# Reading a nanobody's interface with SsgA

The surface this nanobody covers on SsgA, from Kitasatospora, is a patch of strands and neighbouring loops, with charged side chains around a hydrophobic spot. Nothing here was tested in the laboratory: all structures and effects on binding come from a model.

Target: MRVRFPESPSPDLEVDALLRYASQDPFAVCLTFPFDDGFVERYFCRGLLEIGRHQEAGLGDVTIAPGKSGTVIVRLHGAHGSTSVVVPTDDLGAFLADAYALVPVGAEHLHLDLDTVLVRLLAPPRRKDA

Starting nanobody: QVQLVESGGGLVQAGGSLRLSCAVSGRTSSIDSVGWFRQAPGKEREFVATISWSDGNTLYADSVKGRFTISRDTAKNMVFLQMNSLKIEDTALYYCAVNTVELEYLSSNPLMYQYWGQGTQVTVSS

The two are predicted to dock like this:
Amino acid sequence: MRVRFPESPSPDLEVDALLRYASQDPFAVCLTFPFDDGFVERYFCRGLLEIGRHQEAGLGDVTIAPGKSGTVIVRLHGAHGSTSVVVPTDDLGAFLADAYALVPVGAEHLHLDLDTVLVRLLAPPRRKDA
Amino acid sequence: QVQLVESGGGLVQAGGSLRLSCAVSGRTSSIDSVGWFRQAPGKEREFVATISWSDGNTLYADSVKGRFTISRDTAKNMVFLQMNSLKIEDTALYYCAVNTVELEYLSSNPLMYQYWGQGTQVTVSS
Repeated sequence: MRVRFPESPSPDLEVDALLRYASQDPFAVCLTFPFDDGFVERYFCRGLLEIGRHQEAGLGDVTIAPGKSGTVIVRLHGAHGSTSVVVPTDDLGAFLADAYALVPVGAEHLHLDLDTVLVRLLAPPRRKDA
Repeated sequence: QVQLVESGGGLVQAGGSLRLSCAVSGRTSSIDSVGWFRQAPGKEREFVATISWSDGNTLYADSVKGRFTISRDTAKNMVFLQMNSLKIEDTALYYCAVNTVELEYLSSNPLMYQYWGQGTQVTVSS
């Protein structure tokens, strides 16, 4: 998705950023964006993104708020300072729709326990016993 | 980048008035809103008032409504806080802060403000 960094020397420059969601980490999303000569990954709550599209919401080092002109502001605080990322709300909406289709609200606990998933994969099928 | 300098603080008796000023310089074309926050010793930083740069709309903390007035002069890049009917509880270090991100609303959250002044002391005596 195309994002902007309003505190940067080029605040109108659009850059590529990546949002990722994995069912084995069902409450979190990962935002990857350029920083210096490399990339930074920041993890934060999936539910915070959904709330923050409509009203200011914060949890820990992340605050998300509705911006002007169809945007969402992701405010990231950390050991290396703070930054704001301007994201199109429609791109976030499409991402969240896909994430919630993969793991619906209320089903997150079914995907958290990697050890339980591994035990299930290693256990013999019940139908094999018949 | 944006720099801010507060002035106008001082010692005043309860019931008195002060006017705080905030001079904003640097990349002033990016200002979305300018707010006042305050911090008393041993307390968390508290929202006081904020003003939209483009349309002059305002938001006030309940504790200061009717007593404080925020205003702006966009030609001079100045923001003012007129403080009337001052109470002992208003004693604090007052900070001017700038938000340069285009928000759909006025935020009372200090985390949404990127640039801060050094503060000016207001002391209200009985």

Numbering is sequential along each chain, rather than by an antibody scheme. Every replacement is in the binder, and each mutant is built on, and compared with, the best design so far, initially the starting nanobody.

## CDR3 and CDR1 across the patch

Q: Do valine 101 to glycine, leucine 103 to glutamate, tyrosine 105 to asparagine and tyrosine 115 to arginine weaken or strengthen the predicted grip?

A: They weaken it greatly, leaving no reliable modelled pose. Val101 and Leu103 covered the target's Ile73, Tyr105 hydrogen-bonded to its Glu56, and Tyr115 grazed its Glu7. Stripping hydrophobic cover from Ile73 is a plausible cause.

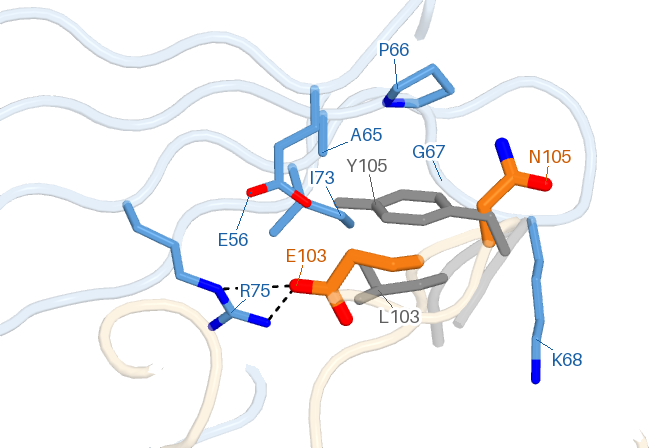
Leucine 103 to glutamate and tyrosine 105 to asparagine near target Glu56 and Ile73, with old side chains gray, new ones orange and target residues blue. Each close-up shows one of several predicted models, with close polar atoms joined by dashes; some don't hold up in repeat predictions, and the text doesn't count them.

Q: Do arginine 27 to proline and glutamate 102 to aspartate reduce predicted affinity?

A: Yes, it seems to decrease. Position 27, in CDR1, loses its hydrogen bond to the target's Ser8 backbone and its packing against Pro11. Asp102 preserves the backbone bond and packing with the target's Lys68.

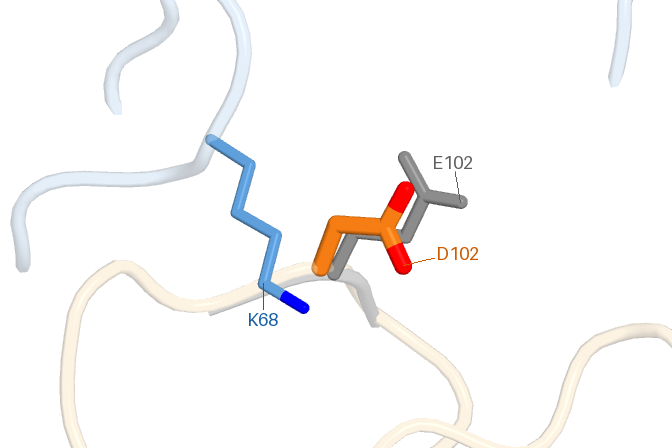
Glutamate 102 to aspartate beside target Lys68.

Q: Would arginine 27 to asparagine and leucine 111 to methionine push computed affinity up or down?

A: Neither, it seems. Met111 keeps the backbone bond to the target's Arg75 and packing on His77, while Val101 leaves the target's Pro6. Arg27's contacts vanish again, so they may be dispensable and may not explain the previous decline.

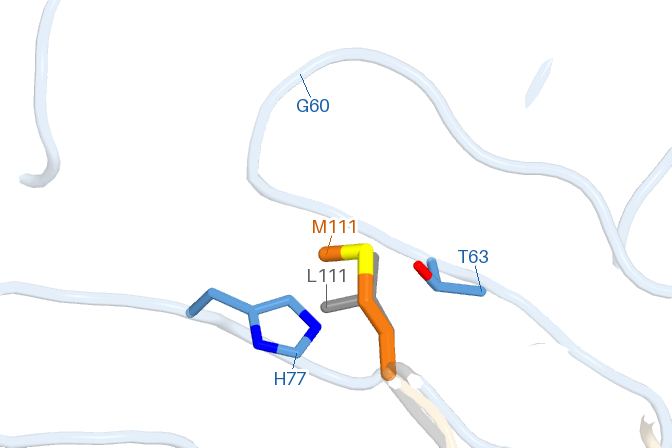
Leucine 111 to methionine near target Thr63 and His77.

Q: What's the verdict on threonine 100 to tyrosine with serine 107 to arginine?

A: Unfavorable: much weaker predicted binding, with no dependable pose. Thr100 only brushed the target's Glu7, while Ser107 hydrogen-bonded to its Glu56. Arginine complements that acid in charge, but either larger side chain may lack room.

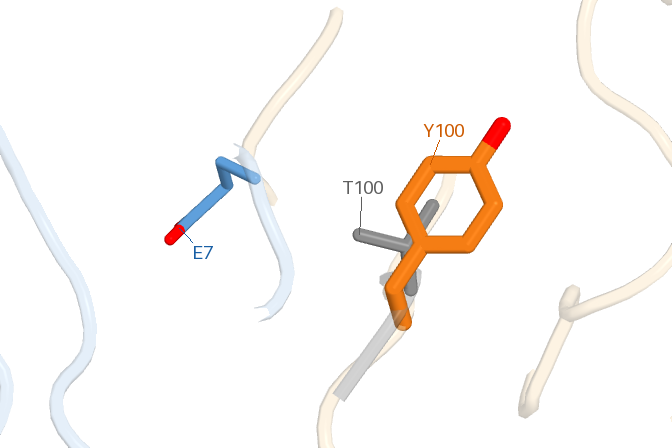
Threonine 100 to tyrosine near target Glu7, overlaid on the earlier pose.

Q: I can only afford predicted improvements. Does arginine 27 to serine with aspartate 32 to phenylalanine qualify?

A: It doesn't; modelled binding falls sharply and the pose becomes uncertain. Since losing Arg27's contacts was tolerated before, suspicion falls on removing Asp32's salt bridge to the target's Lys68.

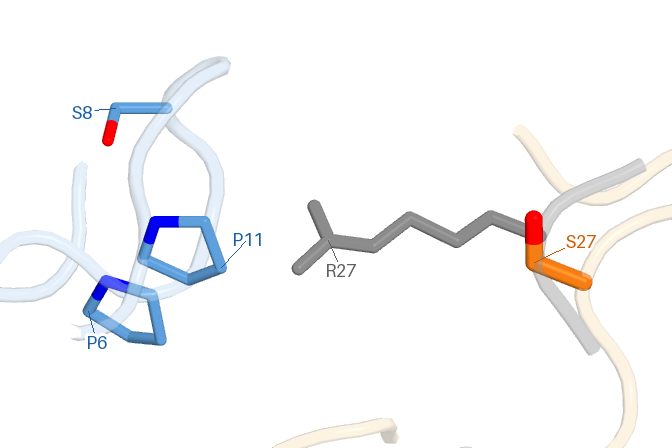
Arginine 27 to serine near target Pro6, Ser8 and Pro11.

## Around the target's Glu56 and Arg75

Q: Do glutamate 104 to serine and asparagine 109 to histidine loosen or tighten the modelled grip?

A: They loosen it considerably. Ser104 retains the backbone bond to the target's Pro66, but His109 rests against its Glu56 without asparagine's hydrogen bond, a possible cause. The pose shifts, and Arg27 leaves the target's Pro11.

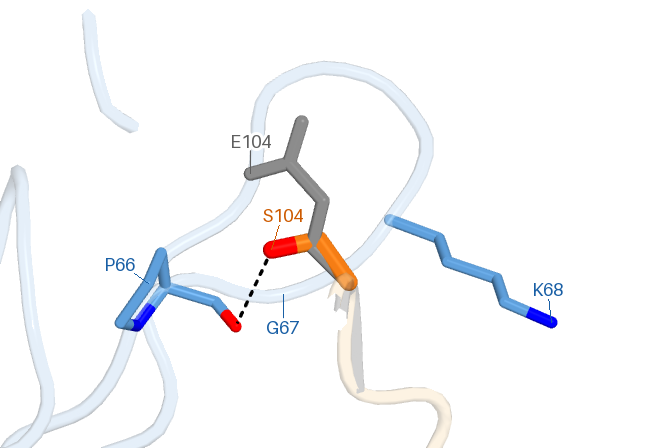
Glutamate 104 to serine beside target Pro66, Gly67 and Lys68.

Q: Do leucine 111 to tyrosine and methionine 112 to glutamate lower expected affinity?

A: Yes, it is predicted to drop steeply, and no convincing pose remains. Leu111 lay against the target's His77, and Met112 against its Thr63 and Arg75. Tyrosine may fit poorly, and glutamate would bring negative charge near the target's Glu56.

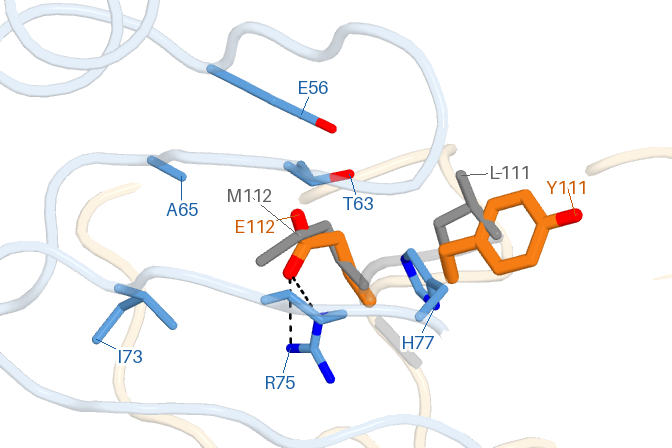
Leucine 111 to tyrosine and methionine 112 to glutamate near target Glu56, Thr63, Arg75 and His77.

Q: Which way do arginine 27 to leucine and asparagine 109 to aspartate move predicted affinity?

A: Far down, without a trustworthy pose. Arg27's contacts appeared expendable earlier, whereas Asn109 hydrogen-bonded to the target's Glu56. Aspartate has a similar shape but cannot donate that bond, and probably repels the glutamate.

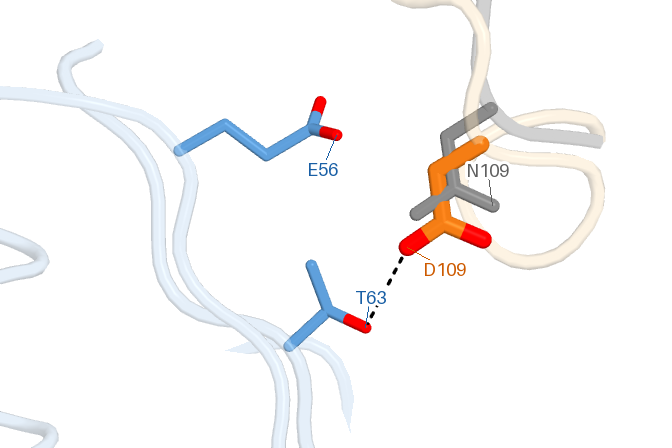
Asparagine 109 to aspartate near target Glu56 and Thr63.

Q: What's the verdict on serine 52 to aspartate with methionine 112 to leucine?

A: Favorable: stronger predicted binding, so both carry forward. In CDR2, where serine made no lasting contact, Asp52 forms a salt bridge with the target's Lys68. Leu112 still packs on the target's Thr63 and Arg75 and adds Glu56, although Tyr105 loses Glu56 and Ala65. Either replacement could supply the gain.

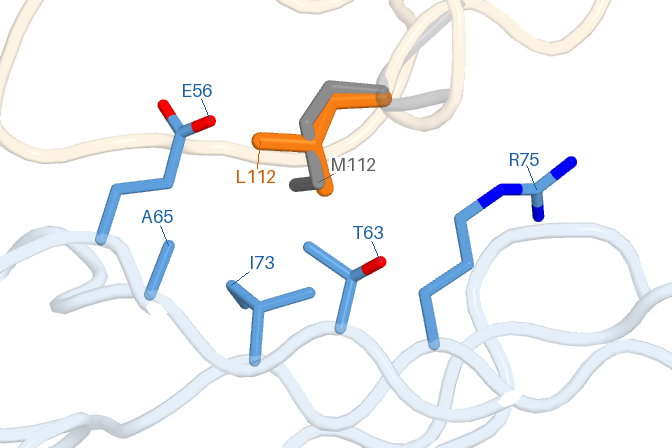
Methionine 112 to leucine near target Glu56, Thr63 and Arg75.

## The target's Ile73 and its surroundings

Q: If only predicted gains count, does leucine 103 to aspartate with tyrosine 113 to phenylalanine qualify?

A: No; computed binding plunges and the model finds no secure pose. Tyr113 hardly reached the target's Arg75, so the likelier problem is putting a charge where Leu103 covered the target's nonpolar Ile73.

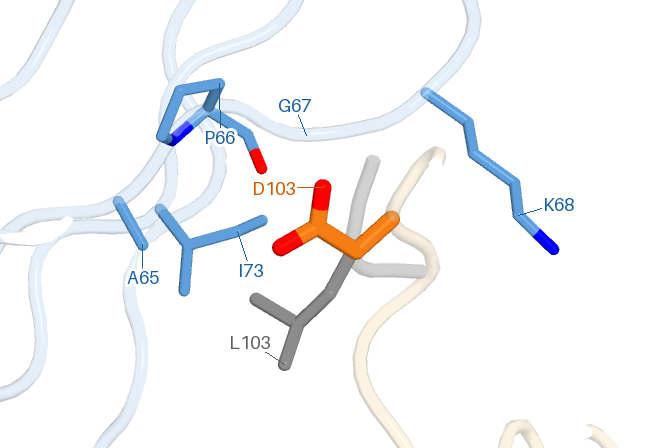
Leucine 103 to aspartate near target Ile73, overlaid on the earlier pose.

Q: Do tyrosine 105 to histidine and leucine 111 to isoleucine weaken or strengthen the expected grip?

A: They strengthen it in the model, and both are kept. Tyr105 by now only skimmed the target's His54 and Pro66, and His105 makes no stable contact. Ile111 preserves the contacts with the target's Arg75 and His77, while Gln114 stops packing on Arg75. These contacts do not explain the gain.

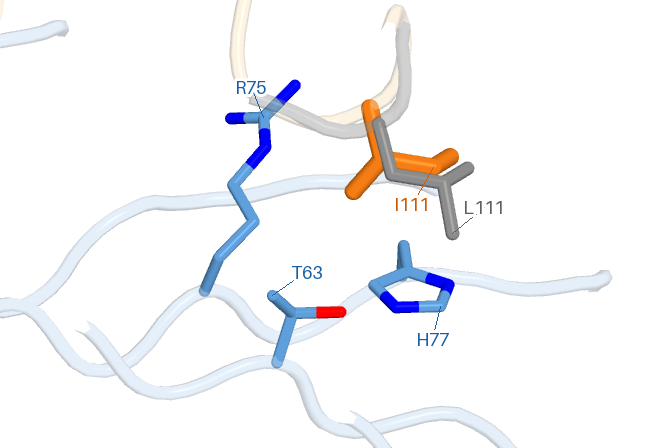
Leucine 111 to isoleucine near target Thr63, Arg75 and His77.

Q: Do leucine 103 to glutamine and asparagine 109 to glutamine reduce modelled affinity?

A: Yes, it seems to fall greatly, leaving the pose unresolved. Gln103 offers the target's Ile73 a polar partner in place of leucine, and Gln109 may be too long to reproduce the hydrogen bond to its Glu56.

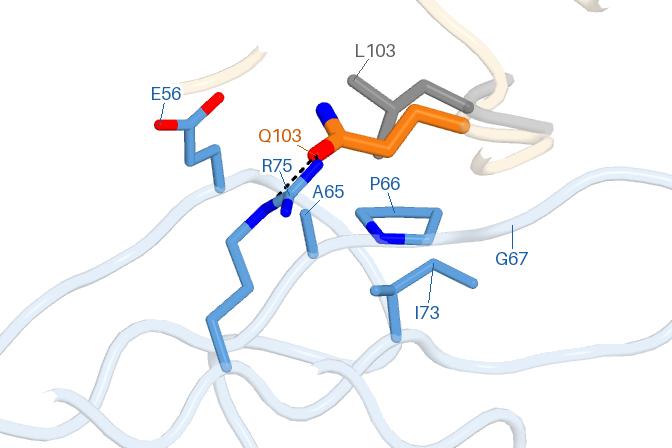
Leucine 103 to glutamine near target Ala65, Pro66 and Ile73.

Q: Do asparagine 57 to aspartate, serine 108 to proline, leucine 112 to tryptophan and glutamine 114 to aspartate push predicted affinity up or down?

A: Up, and all four join the best design so far. Trp112 keeps leucine's packing, extends to the target's Ala65 and Ile73, and hydrogen-bonds to its Glu56; the broad ring with its NH donor seems suited to this mixed surface. Asp114 forms a salt bridge with the target's Arg75, though it sits near the like-charged Glu7, where glutamine packed. The binder's Gln1 loses a bond to Glu7's backbone. Positions 57 and 108 make no persistent contact before or after, and no replacement can claim sole credit.

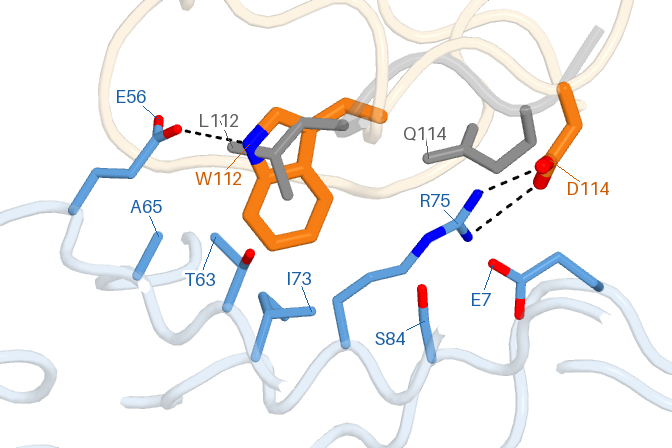
Leucine 112 to tryptophan and glutamine 114 to aspartate among target Glu7, Glu56, Ala65, Ile73 and Arg75.

## CDR3 along the target's strands

Q: What's the verdict on leucine 103 to tyrosine with isoleucine 111 to phenylalanine?

A: Unfavorable: far weaker computed binding, in a shifted pose. Position 103 moves from the target's Ile73 to Pro9. Position 111 leaves the target's Thr63, Arg75 and His77 for Leu76, Gly81, Ser82 and Thr83. The rings may not fit the original sites.

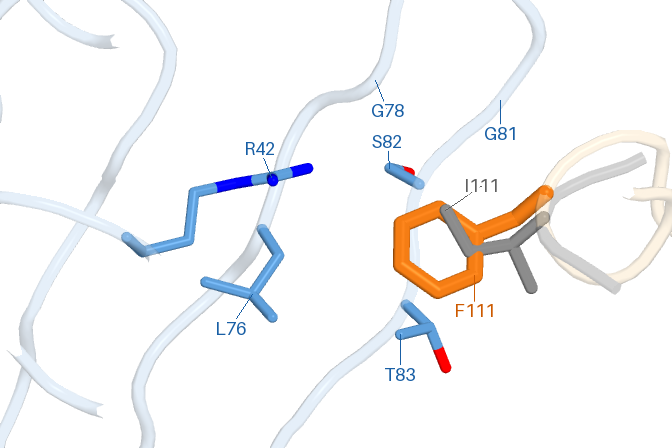
Isoleucine 111 to phenylalanine near target Leu76, Gly81, Ser82 and Thr83, with the old binder overlaid on the new pose.

Q: My budget covers only expected improvements. Does serine 107 to asparagine with asparagine 109 to tyrosine qualify?

A: It doesn't; predicted binding drops heavily, with no credible pose. Both original residues hydrogen-bonded to the target's Glu56. The newcomers can donate such bonds too, so size or geometry is probably the obstacle.

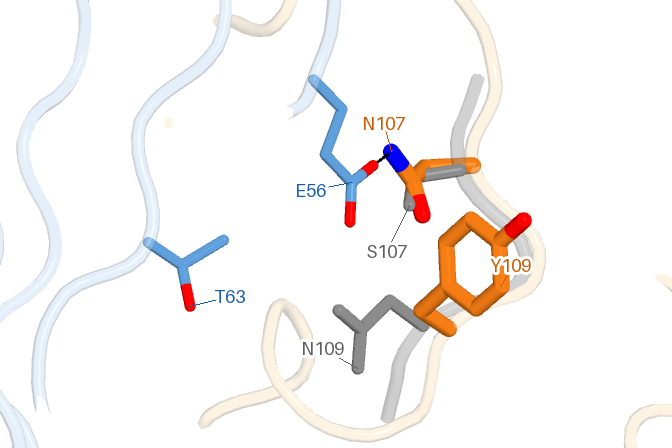
Serine 107 to asparagine and asparagine 109 to tyrosine near target Glu56 and Thr63.

Q: Do glutamate 102 to arginine, leucine 103 to isoleucine, serine 107 to isoleucine and aspartate 114 to tryptophan weaken or strengthen the computed grip?

A: They weaken it severely, and the model cannot place the binder reliably. Arg102 brings like charge toward the target's Lys68, and Ile103 reshapes the side chain facing its Ile73. Ile107 cannot bond to the target's Glu56 as serine did, and Trp114 forfeits the Arg75 salt bridge. Any could contribute.

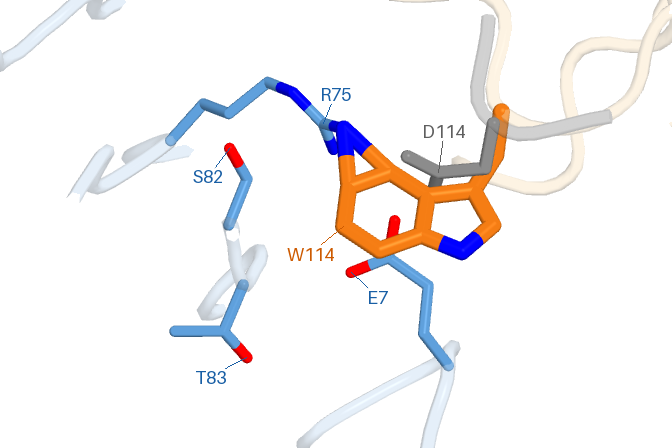
Aspartate 114 to tryptophan near target Glu7 and Arg75.

## What this surface asks of a binder

The best design overall carries Asp52, Asp57, His105, Pro108, Ile111, Trp112 and Asp114. It is predicted to bind far better than the start, with a confidently modelled interface.

Final nanobody: QVQLVESGGGLVQAGGSLRLSCAVSGRTSSIDSVGWFRQAPGKEREFVATIDWSDGDTLYADSVKGRFTISRDTAKNMVFLQMNSLKIEDTALYYCAVNTVELEHLSPNPIWYDYWGQGTQVTVSS

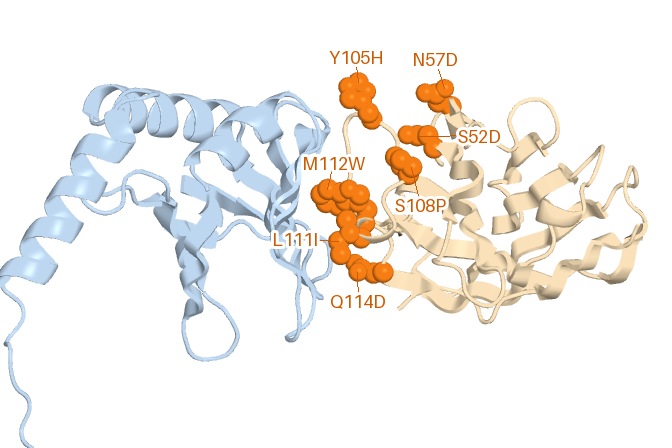
The final complex, with the target pale blue, the binder pale orange and side chains that differ from the start as orange spheres.

The predictions favor acids facing the target's basic residues: Asp32 and Asp52 at Lys68, and Asp114 at Arg75. They favor aliphatic Val101 and Leu103 on the target's Ile73, Ile111 against its Thr63 and His77, and a broad Trp112 spanning the strands. The target's Glu56 is best served by neutral hydrogen-bond donors, namely small Ser107 and Asn109 plus the tryptophan. Binder positions 102, 104 and 111 anchor CDR3 through their backbones to the target's Lys68, Pro66 and Arg75, respectively.

Because the replacements always came in groups, the warnings are inferences. The predictions argue against polar or charged residues at binder position 103, aromatic rings at 103 or 111, larger side chains at 107 or 109, acids beside the target's Glu56, and giving up Asp32's salt bridge.